Mutating a minibinder against a Chitinophagaceae TROVE domain-containing protein

The surface covered by the binder was mostly helical, with exposed leucine, methionine and tyrosine side chains near one end, a histidine in the middle and a pair of glutamates toward the other. It belonged to a TROVE domain-containing protein from Chitinophagaceae, and the sequence used may be just one domain of that protein.

Target sequence: MSLSGNKKKVDVIDKVLEACYQYNKDALFVMSLMHQYEERGSLSKKQLEGLVAKARKVPDMPVGWLAAVEAIILKMPTRDKTPIDLNKQTVTDPYEKWANQCKAILQRYPGHKRVVYFDDLLQQHKPFSSIEQQELEKFYKLLIEQKK

Starting binder, 93 residues: SELERRRRRYERAVRELMDYALDALRAVSGVDMGELERIMRRYAGDPEELAFRILMLALENMEPSKWHAAFQGYRRRYRKAKRARQAVLRALQ

Here is the predicted structure of the unmutated complex.
Amino acid sequence: MSLSGNKKKVDVIDKVLEACYQYNKDALFVMSLMHQYEERGSLSKKQLEGLVAKARKVPDMPVGWLAAVEAIILKMPTRDKTPIDLNKQTVTDPYEKWANQCKAILQRYPGHKRVVYFDDLLQQHKPFSSIEQQELEKFYKLLIEQKK
Amino acid sequence: SELERRRRRYERAVRELMDYALDALRAVSGVDMGELERIMRRYAGDPEELAFRILMLALENMEPSKWHAAFQGYRRRYRKAKRARQAVLRALQ
Repeated sequence: MSLSGNKKKVDVIDKVLEACYQYNKDALFVMSLMHQYEERGSLSKKQLEGLVAKARKVPDMPVGWLAAVEAIILKMPTRDKTPIDLNKQTVTDPYEKWANQCKAILQRYPGHKRVVYFDDLLQQHKPFSSIEQQELEKFYKLLIEQKK
Repeated sequence: SELERRRRRYERAVRELMDYALDALRAVSGVDMGELERIMRRYAGDPEELAFRILMLALENMEPSKWHAAFQGYRRRYRKAKRARQAVLRALQ
């Protein structure tokens, strides 16, 4: 989660989002930005530019808030891609890896319905989709690897 | 245990959020089923994001006068799920 720092002050992006929403409640664009910001704590430069464009139309928008968001936009860098590991080895059975991940999660969280579903797929020897593989890895990182 | 109670609370909150989004989707007509399938495949690994994308699809097919109430109902349930997720994460440390 991207937080502004150790000592929190007014979250100007959140304030601008809420003001835009109150002014134009039927704007699906603003709703989508609100959801992403609440989940990720950040918006892209393009998204912030779009937000400022909407915010300029709001009559009671504090000019200081707009200026603060514009300053954030000016400081934003371009994101670089992470290099892909090209080291290839003889592939072991990937179902063993997924089975171990499911077992680890279900040992601690036996009622996790989505992972129970994955476990059912493995027991039936059915393939995981690429999305399902990414989902299982996300659950494993969240529920197992983040434990001390 | 406390961790198990927090985990169950999280699972219930996510179910309620998904049910809310699906109820909204079922209440509208004209939904592009191909788009729904694409959303289901793309977000299958992230049930909270999936619920949001389902809600947005429902809103695209809903009278704009109903958007505010639908979105606020979603936000309340999403925040409940997010708090429950954070409580689980804190108990894991």

All structures were computed, and every statement about binding rests on a prediction of interface quality, with nothing measured.

At the start, the binder used its third and fourth helices. Its Met56, Leu59 and Trp67 gathered around target Leu28, while its Phe71 lay against target Tyr21, Met31 and Met34. Binder Phe52, Tyr74 and Tyr78 surrounded target His35, and binder Arg75, Arg79 and Arg85 formed salt bridges to target Glu18, Glu38 and Glu39, respectively. Each candidate was made from, and compared with, the best design so far, called the incumbent. All mutations were in the binder.

1. P64I left the modelled interaction essentially unchanged. At this position in helix 4, neither proline nor isoleucine kept a consistent contact with the target, so the new hydrophobic side chain had no evident partner. Nearby, binder Trp67 picked up target Met31, to no apparent benefit. The starting design remained the incumbent.

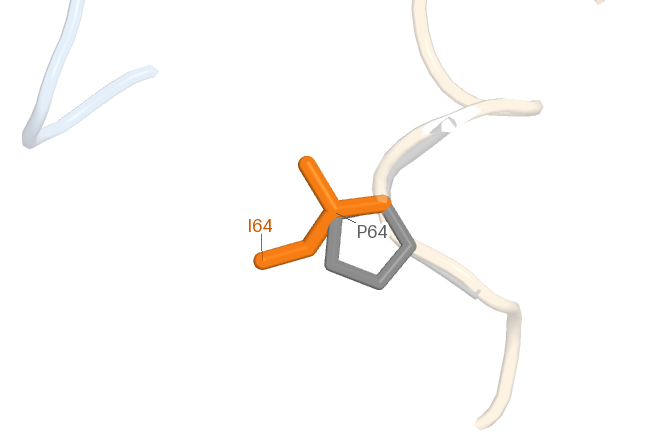
P64I with the old binder overlaid on the new pose and no target residue near enough to draw; in the close-ups, old side chains are gray, new ones orange and target residues blue. Each close-up shows one of several predicted models, with close polar atoms joined by dashes; the text follows the consensus of the predictions, so the two can differ.

2. E63M made the modelled interaction stronger. The residue sat in the loop between helices 3 and 4, and neither glutamate nor methionine touched the target reliably. Elsewhere, binder Leu89 met target Gln134, and binder Glu48 lost its proximity to the similarly charged target Glu39. That proximity had also vanished in candidate 1 without helping, so the contacts offered no clear explanation. E63M was carried forward.

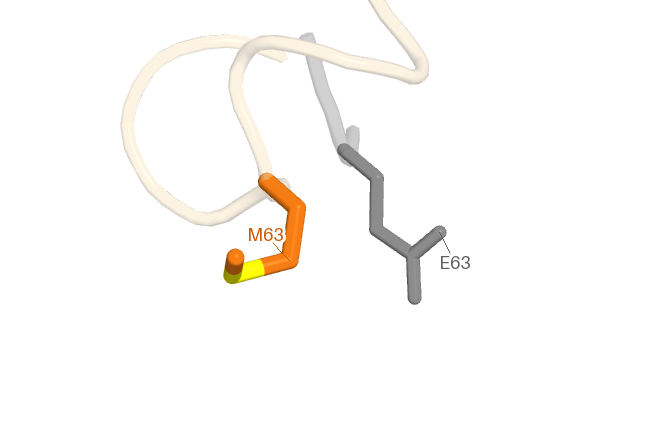
The E63M site, with no target residue close enough to be shown.

3. With E60F+Y78F, the modelled interaction became much weaker. In helix 3, Phe60 only grazed target Leu28, as the glutamate had. In helix 4, Phe78 still lay against target His35, Glu38 and Glu39, but it lacked the hydroxyl that had hydrogen-bonded to Glu39. Binder Arg79 also lost its packing against target Glu38, and binder Glu11 and Asp46 came near target Glu132 and Glu39, respectively, where repulsion was possible. This candidate alone could not assign the loss to either mutation, and both were dropped.

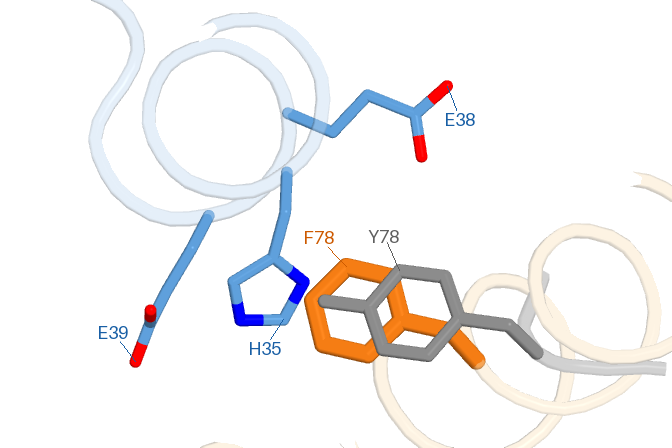
Y78F shown with target His35, Glu38 and Glu39.

4. W67R strengthened the modelled interaction. In the incumbent, this helix 4 tryptophan had rested on target Ala27 and Leu28, whereas the arginine lay along Asp26 and Leu28. Arginine's hydrocarbon stem can cover a leucine while its positive tip stays exposed, which plausibly suited a hydrophobic spot bordered by an aspartate, although no salt bridge was seen. Binder Glu60 also settled against target Leu28 and binder His68 against target Lys25, while binder Leu59 lost target Met31. The incumbent now carried E63M+W67R.

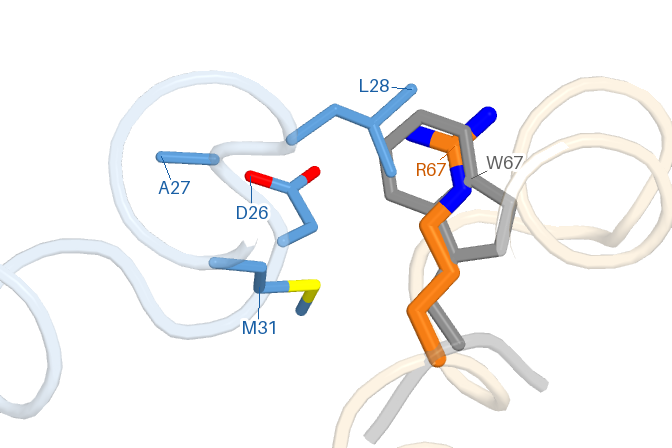
W67R alongside target Asp26, Ala27, Leu28 and Met31.

5. K82R gave a weaker modelled interaction. Like the lysine, the arginine in helix 4 hydrogen-bonded to the backbone of target Glu38. The differences lay next door, where target Glu39 lost its hydrogen bond from binder Tyr78 and its salt bridge with binder Arg85, and had binder Glu49 nearby in place of Glu48. The larger guanidinium group may have disturbed this polar cluster even though it preserved the charge. Lys82 was retained.

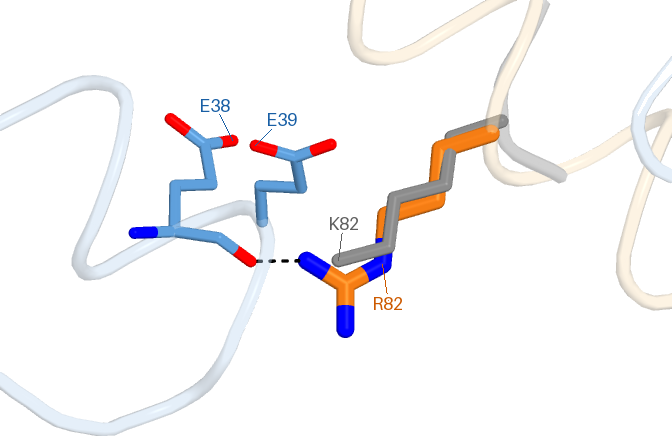
K82R next to target Glu38 and Glu39.

6. L59F made no appreciable difference to the modelled interaction. The helix 3 leucine had contacted target Leu28, and phenylalanine reached Met31 as well. However, binder Met56 switched from target Leu28 to Met31, and binder Glu60 let go of Leu28. The larger ring seemed to redistribute the hydrophobic packing without improving it, and the incumbent stayed.

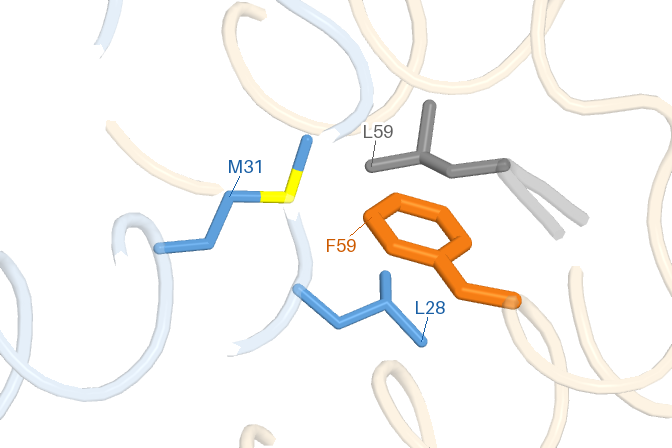
L59F with target Leu28 and Met31.

7. After F52L, the modelled interaction was weaker. The phenylalanine in helix 3 had spanned target Ser32 and His35, but leucine reached only His35. The binder repositioned, with its Met56 taking over the contact to Ser32, and its Tyr78 and Arg85 lost their polar links to target Glu39. A broad, flat ring probably seated this part of the helix better than a smaller branched side chain could. Phe52 was kept.

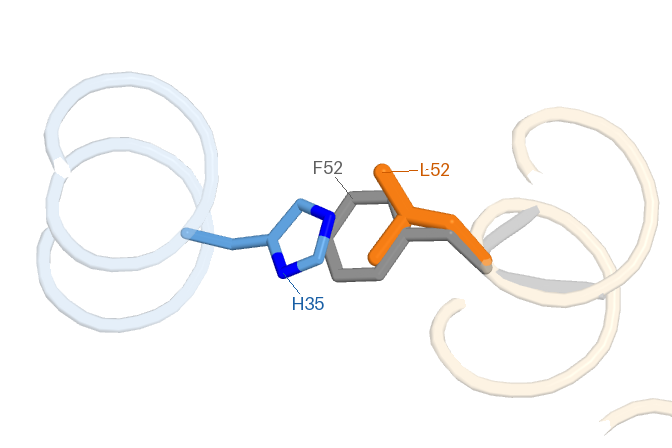
F52L near target His35, with the old binder superimposed on the new pose.

8. E48D+Y78F left the modelled interaction about where it was. Glu48 in helix 3 had hydrogen-bonded to target Ser130 while sitting near target Glu39; the shorter aspartate only brushed Ser130 and was clear of Glu39. Phe78 again gave up the hydrogen bond but kept its ring against target His35, Glu38 and Glu39. Binder Ala44 gained a contact with target Tyr95, as did binder Pro47 with target Pro127 and Phe128. The Tyr78 hydroxyl was therefore dispensable in this setting. That cast suspicion on E60F in candidate 3, though the backgrounds differed and E48D could have masked a cost. Neither mutation was adopted.

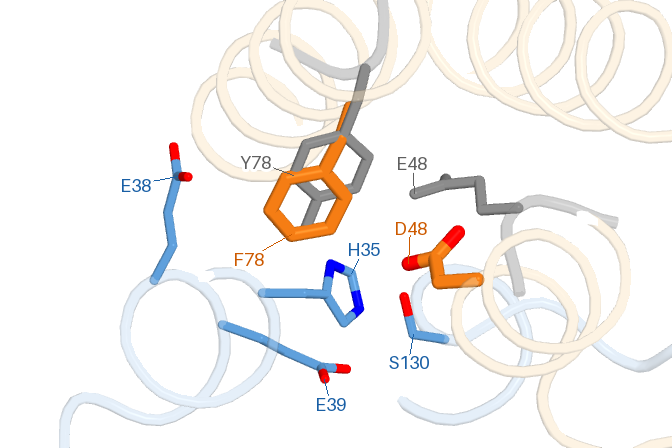
Y78F and E48D with target His35, Glu38, Glu39 and Ser130.

9. For E60V, the modelled interaction held steady. The glutamate had lain against target Leu28, while the shorter valine made only marginal contact and the binder sat somewhat differently. Neither the negative charge nor that bit of packing appeared essential, and the incumbent was unchanged.

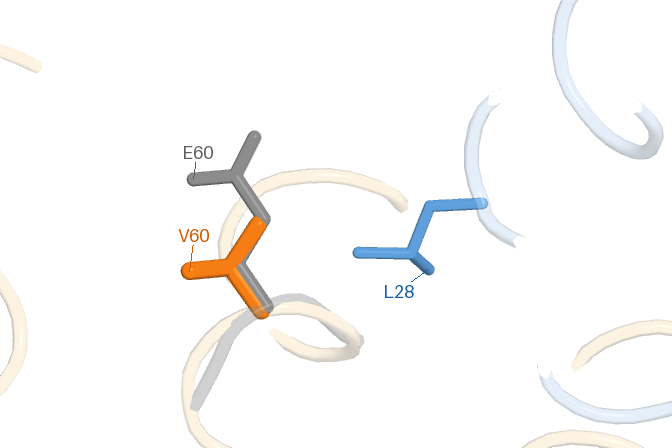
E60V and target Leu28, with the old binder laid over the new pose.

10. E49R+Y74F produced a stronger modelled interaction. Glu49 in helix 3 had hydrogen-bonded to target His35. The arginine instead lay against target Glu39 and formed a salt bridge with it, despite coming near the positive target Arg40. In helix 4, Tyr74 had rested on target His35, which Phe74 scarcely reached. Target Glu39 lost its acidic neighbor, binder Glu48, but also its polar links to binder Tyr78 and Arg85. Those links had disappeared in candidates 5 and 7 too, but here Arg49 supplied a replacement. The charge reversal was thus an appealing explanation, although neither mutation was tested alone. Both joined E63M+W67R in the incumbent.

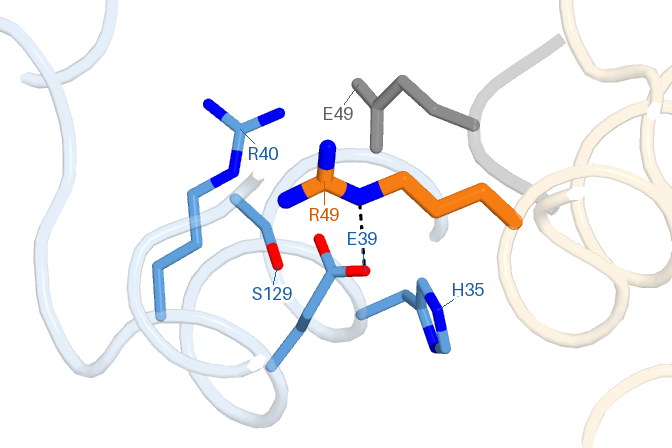
E49R among target His35, Glu39, Arg40 and Ser129.

11. A21V+R42E had no clear effect on the modelled interaction. These positions, in helices 1 and 2, made no lasting contact with the target before or after mutation. The binder's placement changed, but the extra bulk and the reversed charge found no partners. Neither mutation was carried forward.

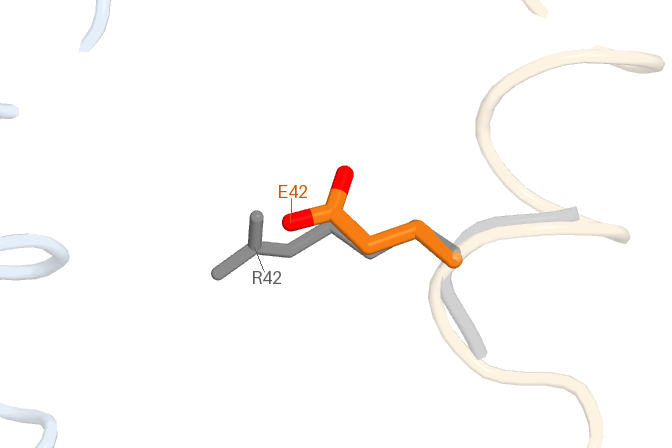
R42E with the old binder overlaid on the new pose and no target residue within drawing range.

12. With G45W+E60M, the modelled interaction was neither stronger nor weaker. The tryptophan, in the loop before helix 3, stayed off the target just as glycine had. Met60 kept the contact with target Leu28 and added target Val91 and Pro94. As the binder shifted, its Met63 met target His125, its Pro64 met target Tyr95, and its Arg67 hydrogen-bonded to the backbone of target Asp26, while its Arg7 left target Arg114. The new contacts brought no net gain, so the incumbent stood.

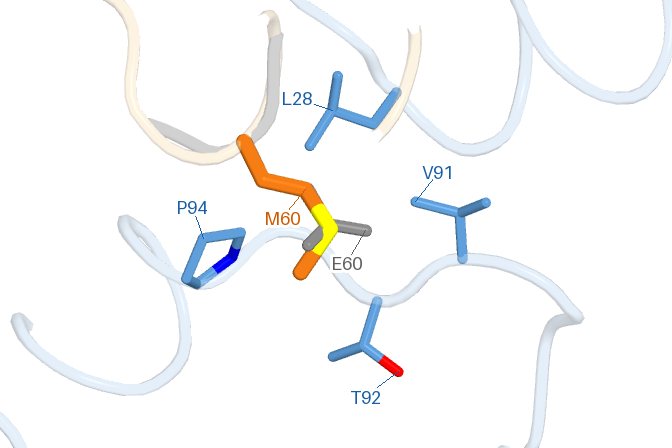
E60M with target Leu28, Val91, Thr92 and Pro94, the old binder superimposed on the new pose.

13. Y78L weakened the modelled interaction sharply. Tyrosine had stretched across target His35, Glu38 and Glu39, whereas leucine managed only a glancing contact with His35. The binder moved, its Arg49 no longer lay against target Glu39, and its Arg7 left target Arg114. Since the incumbent's Tyr78 already lacked the hydrogen bond to Glu39, the likely cost was the loss of the ring's reach and flat surface. Tyr78 stayed.

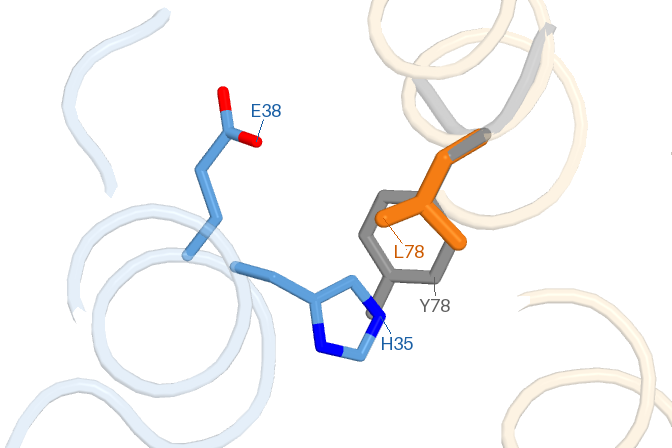
Y78L beside target His35 and Glu38, with the old binder laid over the new pose.

14. The modelled interaction was largely unaffected by E60D. Aspartate kept both the negative charge and the contact with target Leu28, and binder Arg67 gained a hydrogen bond to the backbone of target Asp26. As with valine and methionine, position 60 accepted the change without an advantage, so Glu60 remained.

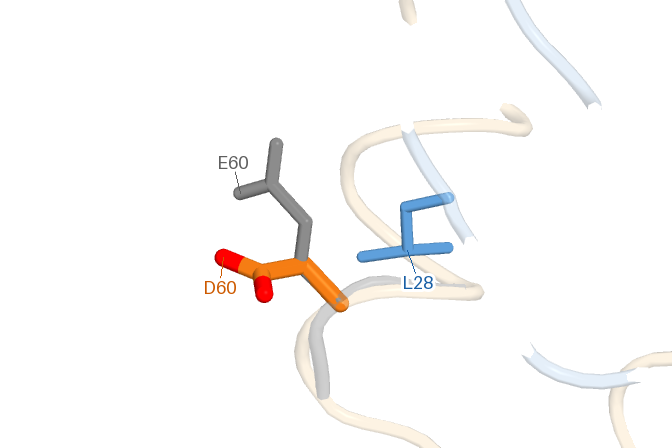
E60D next to target Leu28.

15. Y78R led to a far weaker modelled interaction. Arginine retained contact with target His35 and Glu39 but lost Glu38, and it formed no salt bridge with either glutamate. The binder was displaced, losing the packing of its Arg79 against target Glu38 and the hydrogen bond from its Gln72 to target Tyr21. A flexible, positive side chain apparently could not stand in for the aromatic ring, even beside acidic residues. The mutation was discarded.

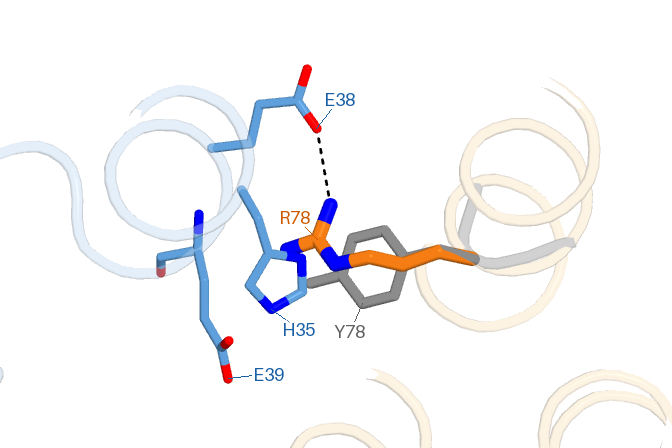
Y78R with target His35, Glu38 and Glu39, the old binder overlaid on the new pose.

The best design overall was candidate 10, carrying E49R+E63M+W67R+Y74F. Its modelled interaction was much stronger than that of the starting binder, and its interface was predicted with confidence.

Final sequence: SELERRRRRYERAVRELMDYALDALRAVSGVDMGELERIMRRYAGDPERLAFRILMLALENMMPSKRHAAFQGFRRRYRKAKRARQAVLRALQ

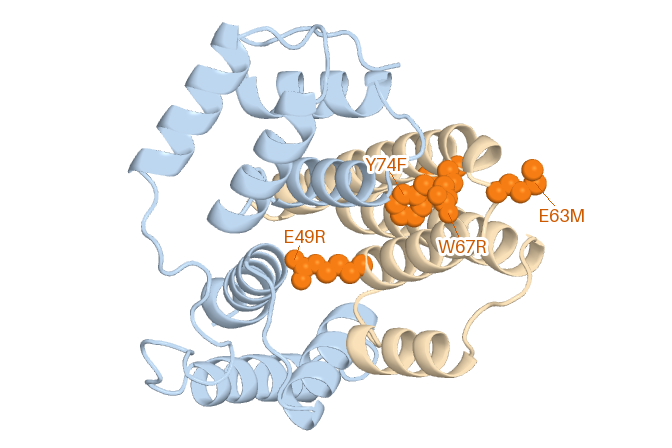
The whole final complex, with the target in pale blue, the binder in pale orange and the side chains that differ from the start as orange spheres.

For this target, the predictions favored aromatic rings around its His35: phenylalanine at binder position 52, and tyrosine at 78, where phenylalanine was tolerated in one pairing. Binder Met56 and Leu59 covered target Leu28, with arginine preferred over tryptophan at 67, beside target Asp26. Binder His68, Phe71 and Gln72 engaged target Tyr21, and Phe71 also covered target Met31 and Met34, although these binder positions were never varied. Methionine was preferred to glutamate at 63, for reasons that remained unclear.

At the acidic end, the predictions favored positive side chains in particular places: binder Arg49 (tested only with Phe74) facing target Glu39, and lysine at 82 bonding to the backbone of target Glu38, whose side chain paired with the unvaried binder Arg79. Extra bulk at 59 and changes at 21, 42, 45 and 64 offered no predicted gain. The mutations to avoid, on these predictions, were leucine at 52, arginine at 82, the E60F+Y78F combination and, especially, leucine or arginine at 78.